The target is the crossover junction endodeoxyribonuclease RuvC.

Target sequence: MRLLGLDPGLRITGWGVIEVTGNRIGHVADGVVRSDDRLSLAARLAQLHGGIVAVLKAYEPVEAAVEETFVNRNPASTLKLGQARGAVMLAPALAGLVVAEYQPSVVKKAVVGTGGAAKDQVGMMIRTLLPGATLETADAADALAIAICHAHYRAGALSLALARAGGGR

Starting nanobody, numbered sequentially along the chain: QVQLQESGGGLVQAGGSLRLSCAVSGITDPFDIMYWYRQAPGKQRELVAIILLGGLTTYADSAKGRFTISRDNTKNTVYLQMDNLKPEDTAVYYCNAKRDDVSYWGQGTQVTVSS

This is the structural model for those sequences.
């Protein structure tokens, strides 16, 4: 099965697709979607969304994951990141995929064994785990790390979603 | 204190199988990531397989389809099942783990595959 990891950003959104066969993981593809900062916010969000739609069509993942974000001290930057994240998440959601969310420390622990790892440690570990990865930018490495994190935790995330659906009755 | 000890190596004919073990002692929490490496005579040490604490695995191209890494956290042991062995698999096999910027290595176990 193929899993999509997403690292949203208004200017650059990272994406990564991995293959999972039993407990084995492998690289399928990775890259970024960029928006043009000369365009309106709405047009930039459409560029991000459209780019992720293209990734979904090309690689046909069955589940998606994104990193959770937290409020920073700049309210305008936080809002724009949230808008970008929404546009990016909407693509897999409209395609009928589960979109799981993970905290940054959980993603780092899944890939490098500690939640406090520096960002360069994540990229180095991704190159080791997925030697076919191109890693144009750190955003693509982070997106692959999010996909691996989802591969690790997806059984628990799916169980919780099923429990909520069943428990409503 | 932390010790990694490999076992299960030996001489085997081409097409045969071996199961290597790496027993870990001196820790209370399992390592999150465990590695198998090998070093053939005259070559650099190379990665063979990785297993994450959650059981996810990845393999070097030379190992794919023939080798299987697994772990038993109750025994604090990591395994490498090697099937359809070839003479080019002849090497010393090492298990490895990292924690707090320290790399821990076993002594290695010799695998010799005769044609």
């Amino acid at each position: 099965m193929r899993l999509l990891g997403l690292d949203p950003g208004l200017r650059i959104t990272g994406w990564g697709v991995i293959e999972v066969t039993g407990n084995r993981i492998g690289h399928v593809a990775d890259g970024v979607v960029r928006s043009d900062d000369r365009l309106s916010l709405a047009a930039r969000l459409a560029q991000l969304h459209g780019g992720i739609v293209a990734v979904l069509k090309a690689y046909e993942p069955v589940e998606a994951a994104v990193e959770e974000t937290f409020v920073n001290r700049n309210p305008a930057s936080t809002l724009k990141l949230g808008q970008a994240r929404g546009a990016v998440m909407l693509a897999p959601a409209l395609a009928g995929l589960v979109v799981a969310e993970y905290q940054p420390s959980v993603v780092k622990k899944a890939v490098v064994g500690t939640g406090g790892a520096a960002k360069d440690q994540v990229g180095m570990m991704i190159r080791t785990l997925l030697p076919g990865a191109t890693l144009e930018t750190a955003d693509a490495a982070d997106a692959l790390a999010i996909a691996i994190c989802h591969a690790h935790y997806r059984a628990g995330a799916l169980s919780l979603a099923l429990a909520r659906a069943g428990g409503g009755r | 204190q932390v010790q990694l000890q490999e076992s299960g190596g030996g001489l085997v004919q081409a097409g045969g199988s071996l199961r290597l073990s790496c027993a870990v002692s001196g820790i209370t929490d399992p390592f999150d990531i465990m590695y198998w490496y090998r070093q053939a005579p005259g070559k650099q040490r190379e990665l063979v397989a990785i297993i994450l604490l959650g059981g996810l695995t990845t393999y070097a191209d030379s190992a794919k389809g023939r080798f299987t890494i697994s772990r038993d956290n109750t025994k604090n042991t990591v395994y490498l099942q090697m099937d359809n062995l070839k003479p080019e698999d002849t090497a010393v096999y090492y298990c490895n783990a990292k924690r707090d910027d320290v790399s821990y290595w076993g002594q290695g176990t010799q695998v010799t595959v005769s044609s």

All structures and binding effects here are predicted by computer, and none is measured.

The first design makes the replacements I33Y/G54R/T58I in the nanobody, and computed binding goes down sharply. Originally, I33 in CDR1 rests against target V112, while in CDR2 G54 grazes target H152 and T58 hydrogen-bonds to the backbone of target L129. Isoleucine cannot make that side-chain bond, but the new complex is too uncertain to show which change matters.

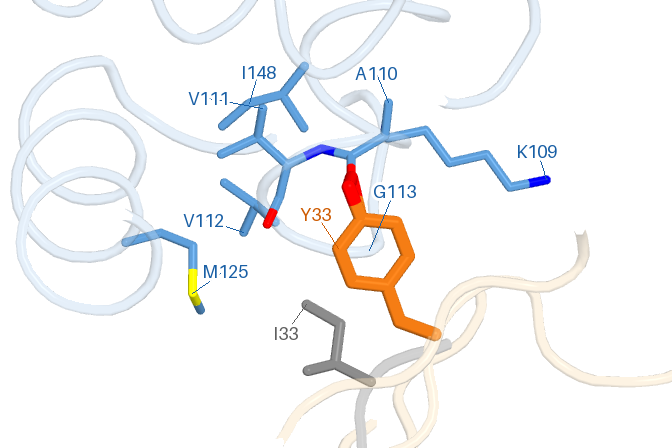
I33Y near target V112 and M125, with the old side chain gray, the new one orange and target residues blue. Dashes in these pictures mark polar contacts in a single prediction; a bond that most other predictions lack is treated as absent in the text.

With I33Y/G55L/D101Q, computed binding again falls far below the start. The backbone of binder G55 had bonded to target N23, and D101 in CDR3 had only brushed target Q121. No reliable arrangement emerges, so the loss cannot be pinned on one replacement.

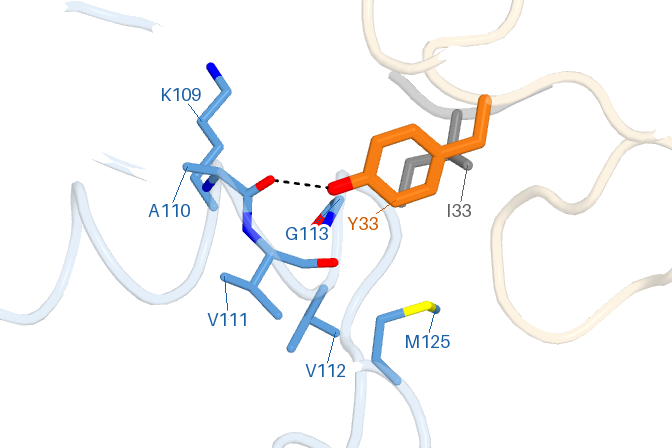
I33Y with target K109 to G113 and M125.

Next comes I33V/G54Y/T58S, which sends computed binding steeply down. It trims the side chains facing target V112 and L129 and adds a ring near target H152. Their new contacts cannot be predicted with confidence.

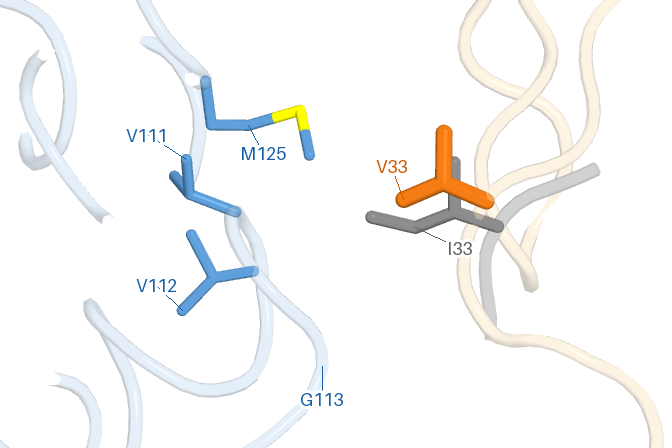
I33V beside target V111, V112, G113 and M125.

For L52I/G55L/T58V, the drop in computed binding is also large. Binder L52 and T58 both lie against target L129 in the starting complex. Isoleucine moves a branch closer to the backbone and valine removes a hydroxyl, but their effects are unclear without a dependable model.

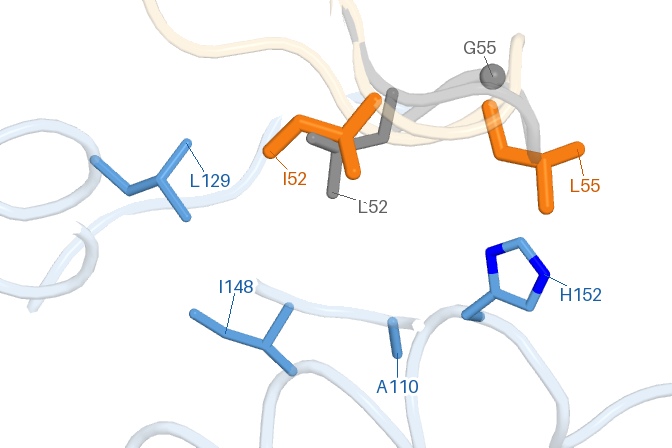
L52I and G55L laid onto the earlier pose, with target L129, I148 and H152.

L52G/L53I/T57N takes computed binding a long way down. Glycine removes the side chain that met target L129, L53 had only skimmed target H152, and T57 had paired its backbone with target N23 and I25. Lost hydrophobic contact may contribute, though the placement of this design is unresolved. The starting nanobody is still the reference for comparison.

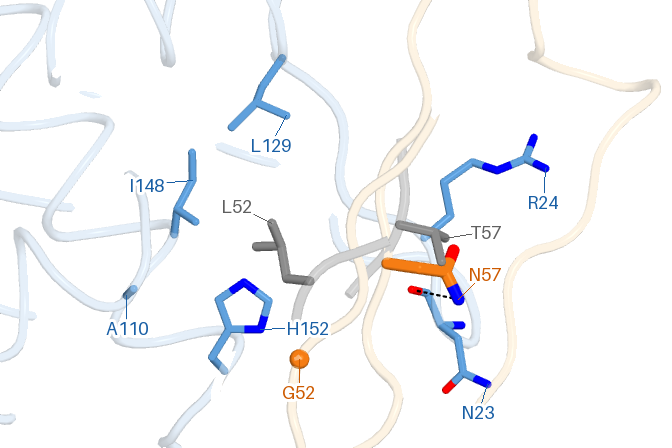
T57N and L52G with target N23, R24, L129 and H152.

Under D32Y/I33V/T57W, computed binding goes up. Binder D32 had formed a salt bridge with target K109; Y32 instead lies along target A110, V112 and G113 and hydrogen-bonds to the A110 backbone. Position 33 switches from target V112 to M125. W57 keeps the backbone pairing with target N23 and I25, trading threonine's extra bond to N23 for packing against N23 and R24.

Elsewhere, binder T58 gains a bond to the target I25 backbone, Y35 loses its packing with target M125, and G55 loses its bond to target N23. The broad aromatic surfaces plausibly outweigh the lost interactions, though no replacement can be credited alone. This design becomes the reference.

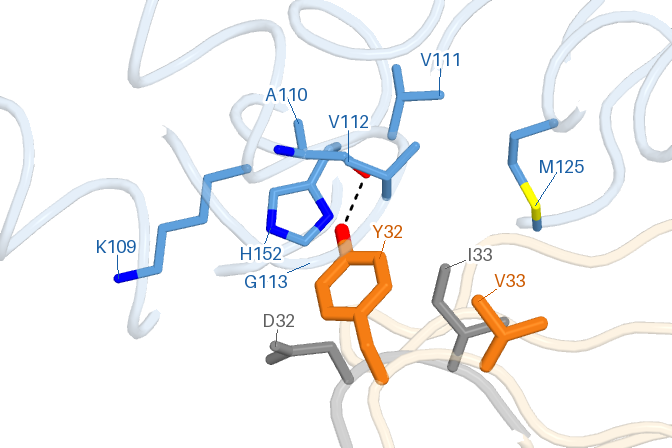
D32Y and I33V with target K109 to G113 and M125.

T58S alone raises computed binding further. In the reference, this CDR2 threonine bonds to the target I25 backbone and presses against target L129. Serine gives up both contacts and bonds to the L129 backbone instead. Dropping the methyl group may let the hydroxyl settle more comfortably, and S58 is carried forward.

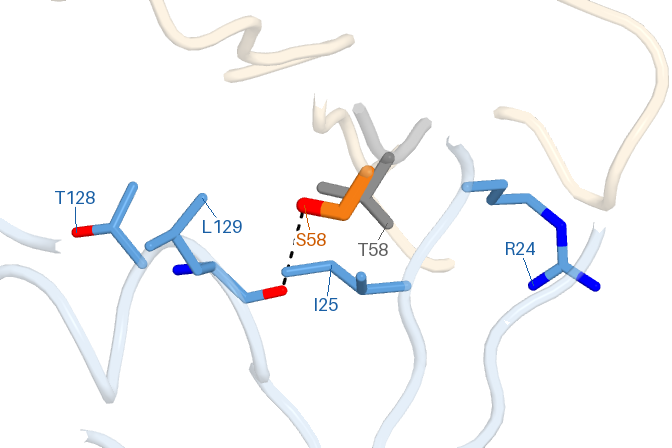
T58S among target R24, I25, T128 and L129.

Computed binding goes down with V33N. The CDR1 valine sits against target M125, whereas asparagine makes only glancing contact with target V111, V112 and M125. A polar amide probably suits this hydrophobic patch poorly. Binder L52 and G54 gain contacts with target H152, but these do not make up the loss, and V33 stays.

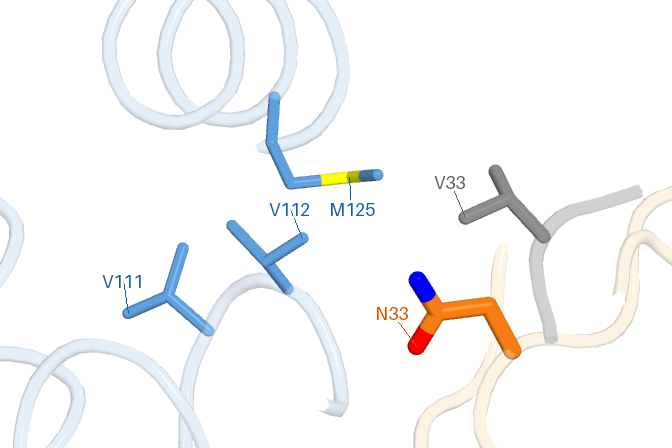
V33N facing target V111, V112 and M125.

The single replacement G55L brings computed binding far down. Binder G55 has only a faint contact with target N23, and the leucine version cannot be placed reliably. The contacts do not explain this, though the loop in its present sequence may rely on glycine's flexibility.

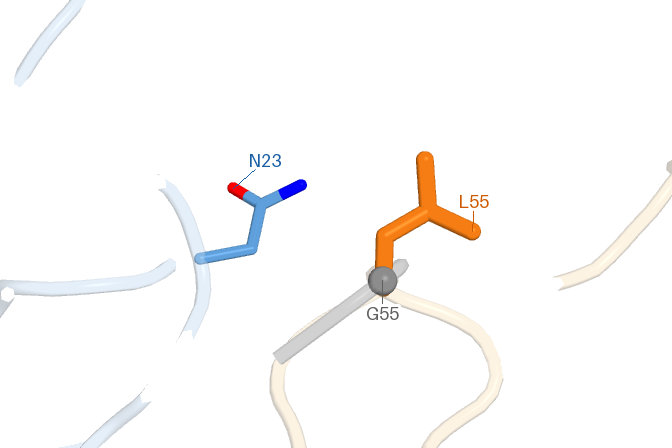
G55L laid onto the earlier pose, near target N23.

In G55L/D101S/V102T, computed binding likewise falls heavily below the reference. Neither of the two CDR3 residues had lasting contact with the target, and the new complex is again uncertain. G55L alone already gives a large loss, which these additions do not repair.

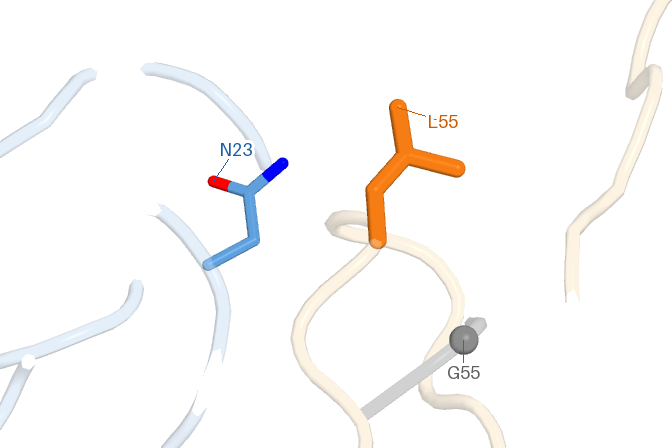
G55L next to target N23.

The combination G54T/G55L/Y59G lifts computed binding. Binder T54 nestles against target H152, which glycine had only grazed. L55 remains marginal to target N23, and G59 gives up most of tyrosine's contact with target R24.

The leucine that was costly alone is therefore tolerated in this company. The added H152 contact or an adjustment of CDR2 may be responsible, but the effects of positions 54 and 59 cannot be separated. All three replacements enter the reference.

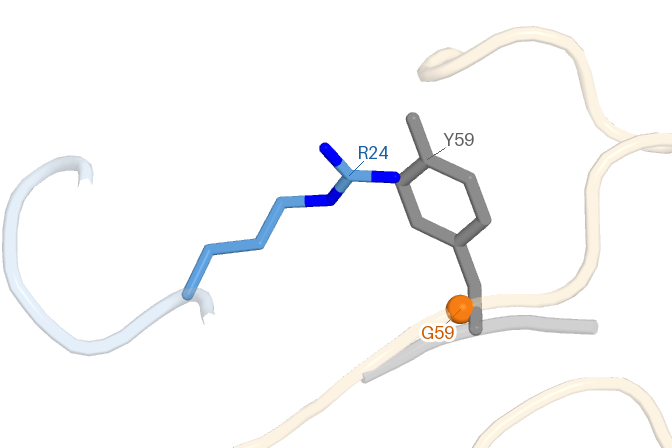
Y59G beside target R24.

Y32F/L52W/T54Q drives computed binding sharply down. In the reference, the binder's Y32 bonds to the backbones of both target K109 and A110, and phenylalanine lacks its hydroxyl. The other replacements enlarge the side chains at target L129 and H152. Lost bonding and crowding are both possible, but no trustworthy model distinguishes them.

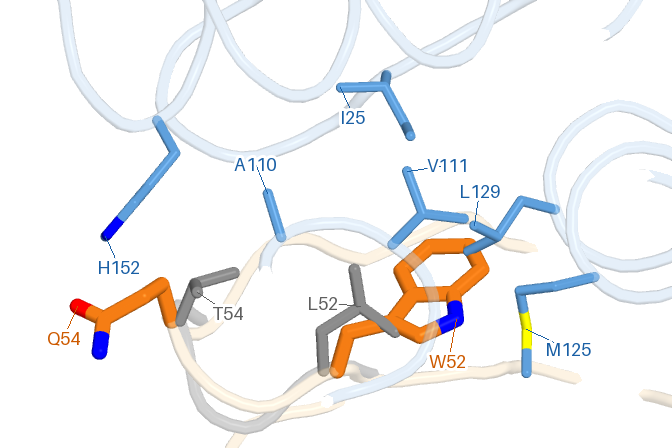
L52W and T54Q laid onto the earlier pose, with target I25, L129 and H152.

A large fall in computed binding follows Y35N/L55Y/L56M. Binder position 35 loses its light contact with target M125 and T128, and Y55 engages target N23 no more than leucine did. M56 retains target A151 and H152 but exchanges N23 for I148. These modest shifts do not readily explain so large a loss.

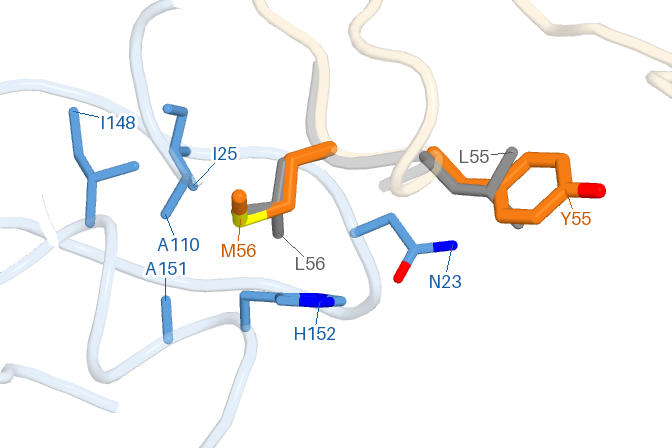
L56M and L55Y with target N23, I148, A151 and H152.

With T54D alone, computed binding goes down steeply. Aspartate keeps the binder's contact with target H152 and even adds a hydrogen bond to it. The cost of stripping water from a charged group may exceed what that bond returns. An extra hydrogen bond is no guarantee of improvement, and T54 stays.

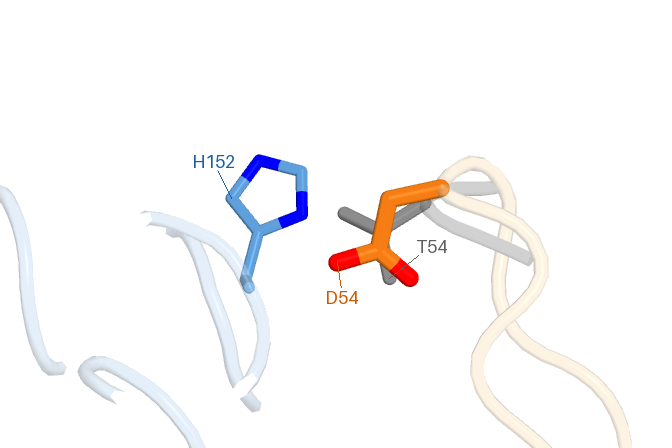
T54D against target H152.

Y32N/W57T/S58N leaves computed binding far below the reference. It removes the binder rings that cover target A110, V112 and G113 on one side and N23 and R24 on the other, and it alters the serine bonded to target L129. Losing that surface is a plausible cause, although the new contacts cannot be established.

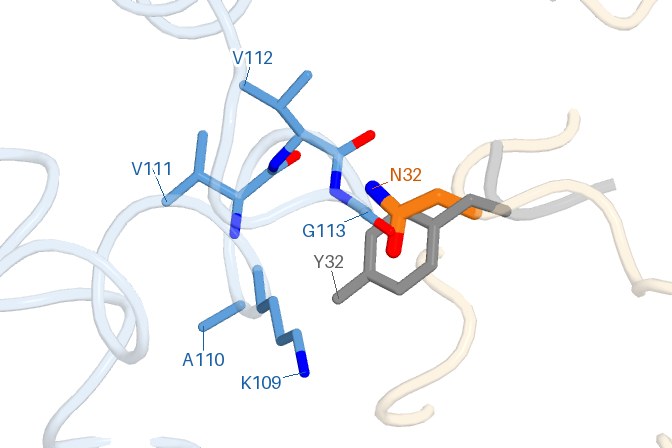
Y32N with target K109 to G113.

L52W/W57S/S58N also lowers computed binding greatly. Binder W52 reaches beyond target L129 to I25 and H152 and bonds to the V111 backbone. S57 preserves the backbone pairing but loses tryptophan's packing with target N23 and R24. N58 keeps the L129 bond and adds contact with target I25.

The nanobody also shifts: T54 gains a bond to target H152, while Y32 loses its bond to target K109 and V33 leaves target M125. The bulky W52 may be displacing it, so that local gains cost contacts elsewhere.

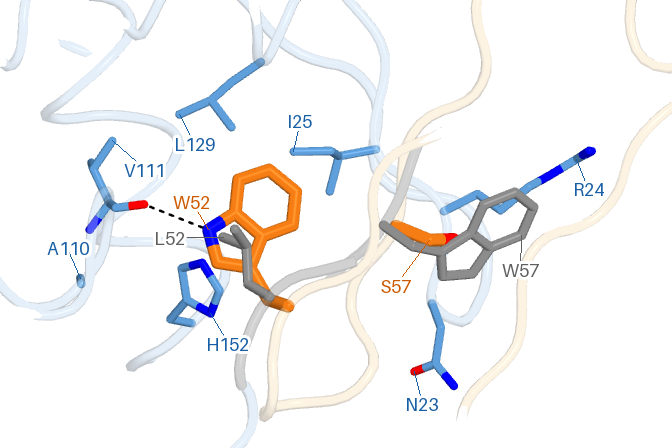
L52W and W57S with target N23, R24, I25, V111, L129 and H152.

Computed binding plunges with L56P. The binder's leucine fits among target N23, A151 and H152. Proline has less reach and restricts the backbone just before the pairing at position 57. Either could matter, but the resulting complex is too uncertain to tell.

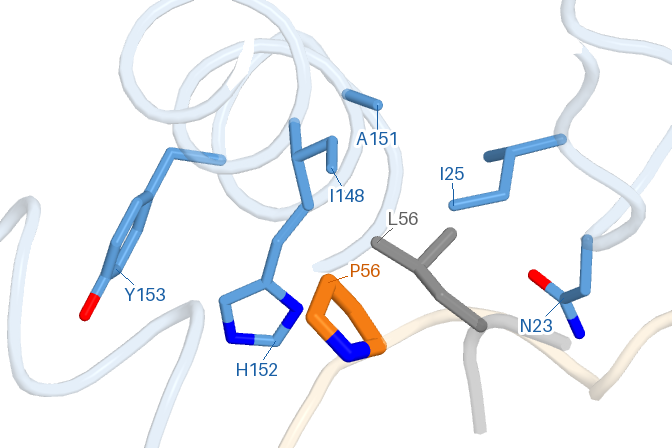
L56P laid onto the earlier pose, with target N23, I25, A151 and H152.

The best design overall carries D32Y/I33V/G54T/G55L/T57W/T58S/Y59G. Its computed binding is far above the start, and its interface is predicted with confidence.

Final sequence: QVQLQESGGGLVQAGGSLRLSCAVSGITDPFYVMYWYRQAPGKQRELVAIILLTLLWSGADSAKGRFTISRDNTKNTVYLQMDNLKPEDTAVYYCNAKRDDVSYWGQGTQVTVSS

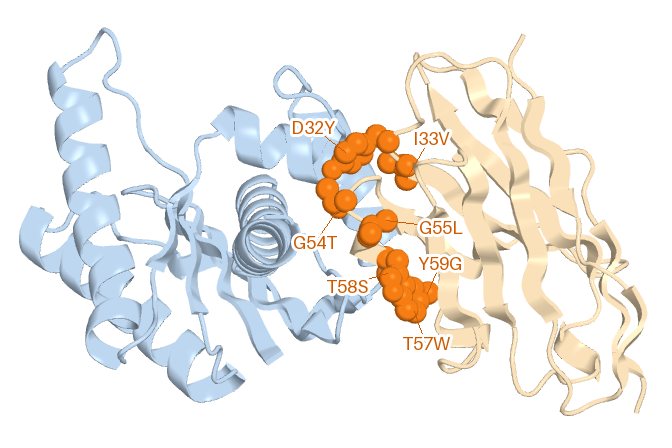
The whole final complex, with the target pale blue, the binder pale orange and the changed side chains as orange spheres.

The predictions favor a binder that holds RuvC through CDR1 and CDR2, combining hydrophobic packing with hydrogen bonds to the target's backbone. In CDR1, they favor tyrosine at 32, covering target A110, V112 and G113 and bonding to K109 and A110, and a small hydrophobic residue at 33 against target M125.

In CDR2, I50 and L52 supply aliphatic surface for target L129, while a compact, neutral T54 and a hydrophobic L56 meet the helix bearing target H152. Position 57 pairs its backbone with target N23 and I25, with tryptophan adding cover over N23 and R24. Serine is preferred to threonine at 58, where it bonds to the target L129 backbone. Only this last gain is isolated, so the other favored replacements are best kept in their combinations.

The predictions argue against asparagine at 33, aspartate at 54, proline at 56, and leucine at 55 without the accompanying changes at 54 and 59. Designs that put tryptophan at 52 or remove the rings at 32 and 57 also fare poorly, though those replacements are only seen in groups.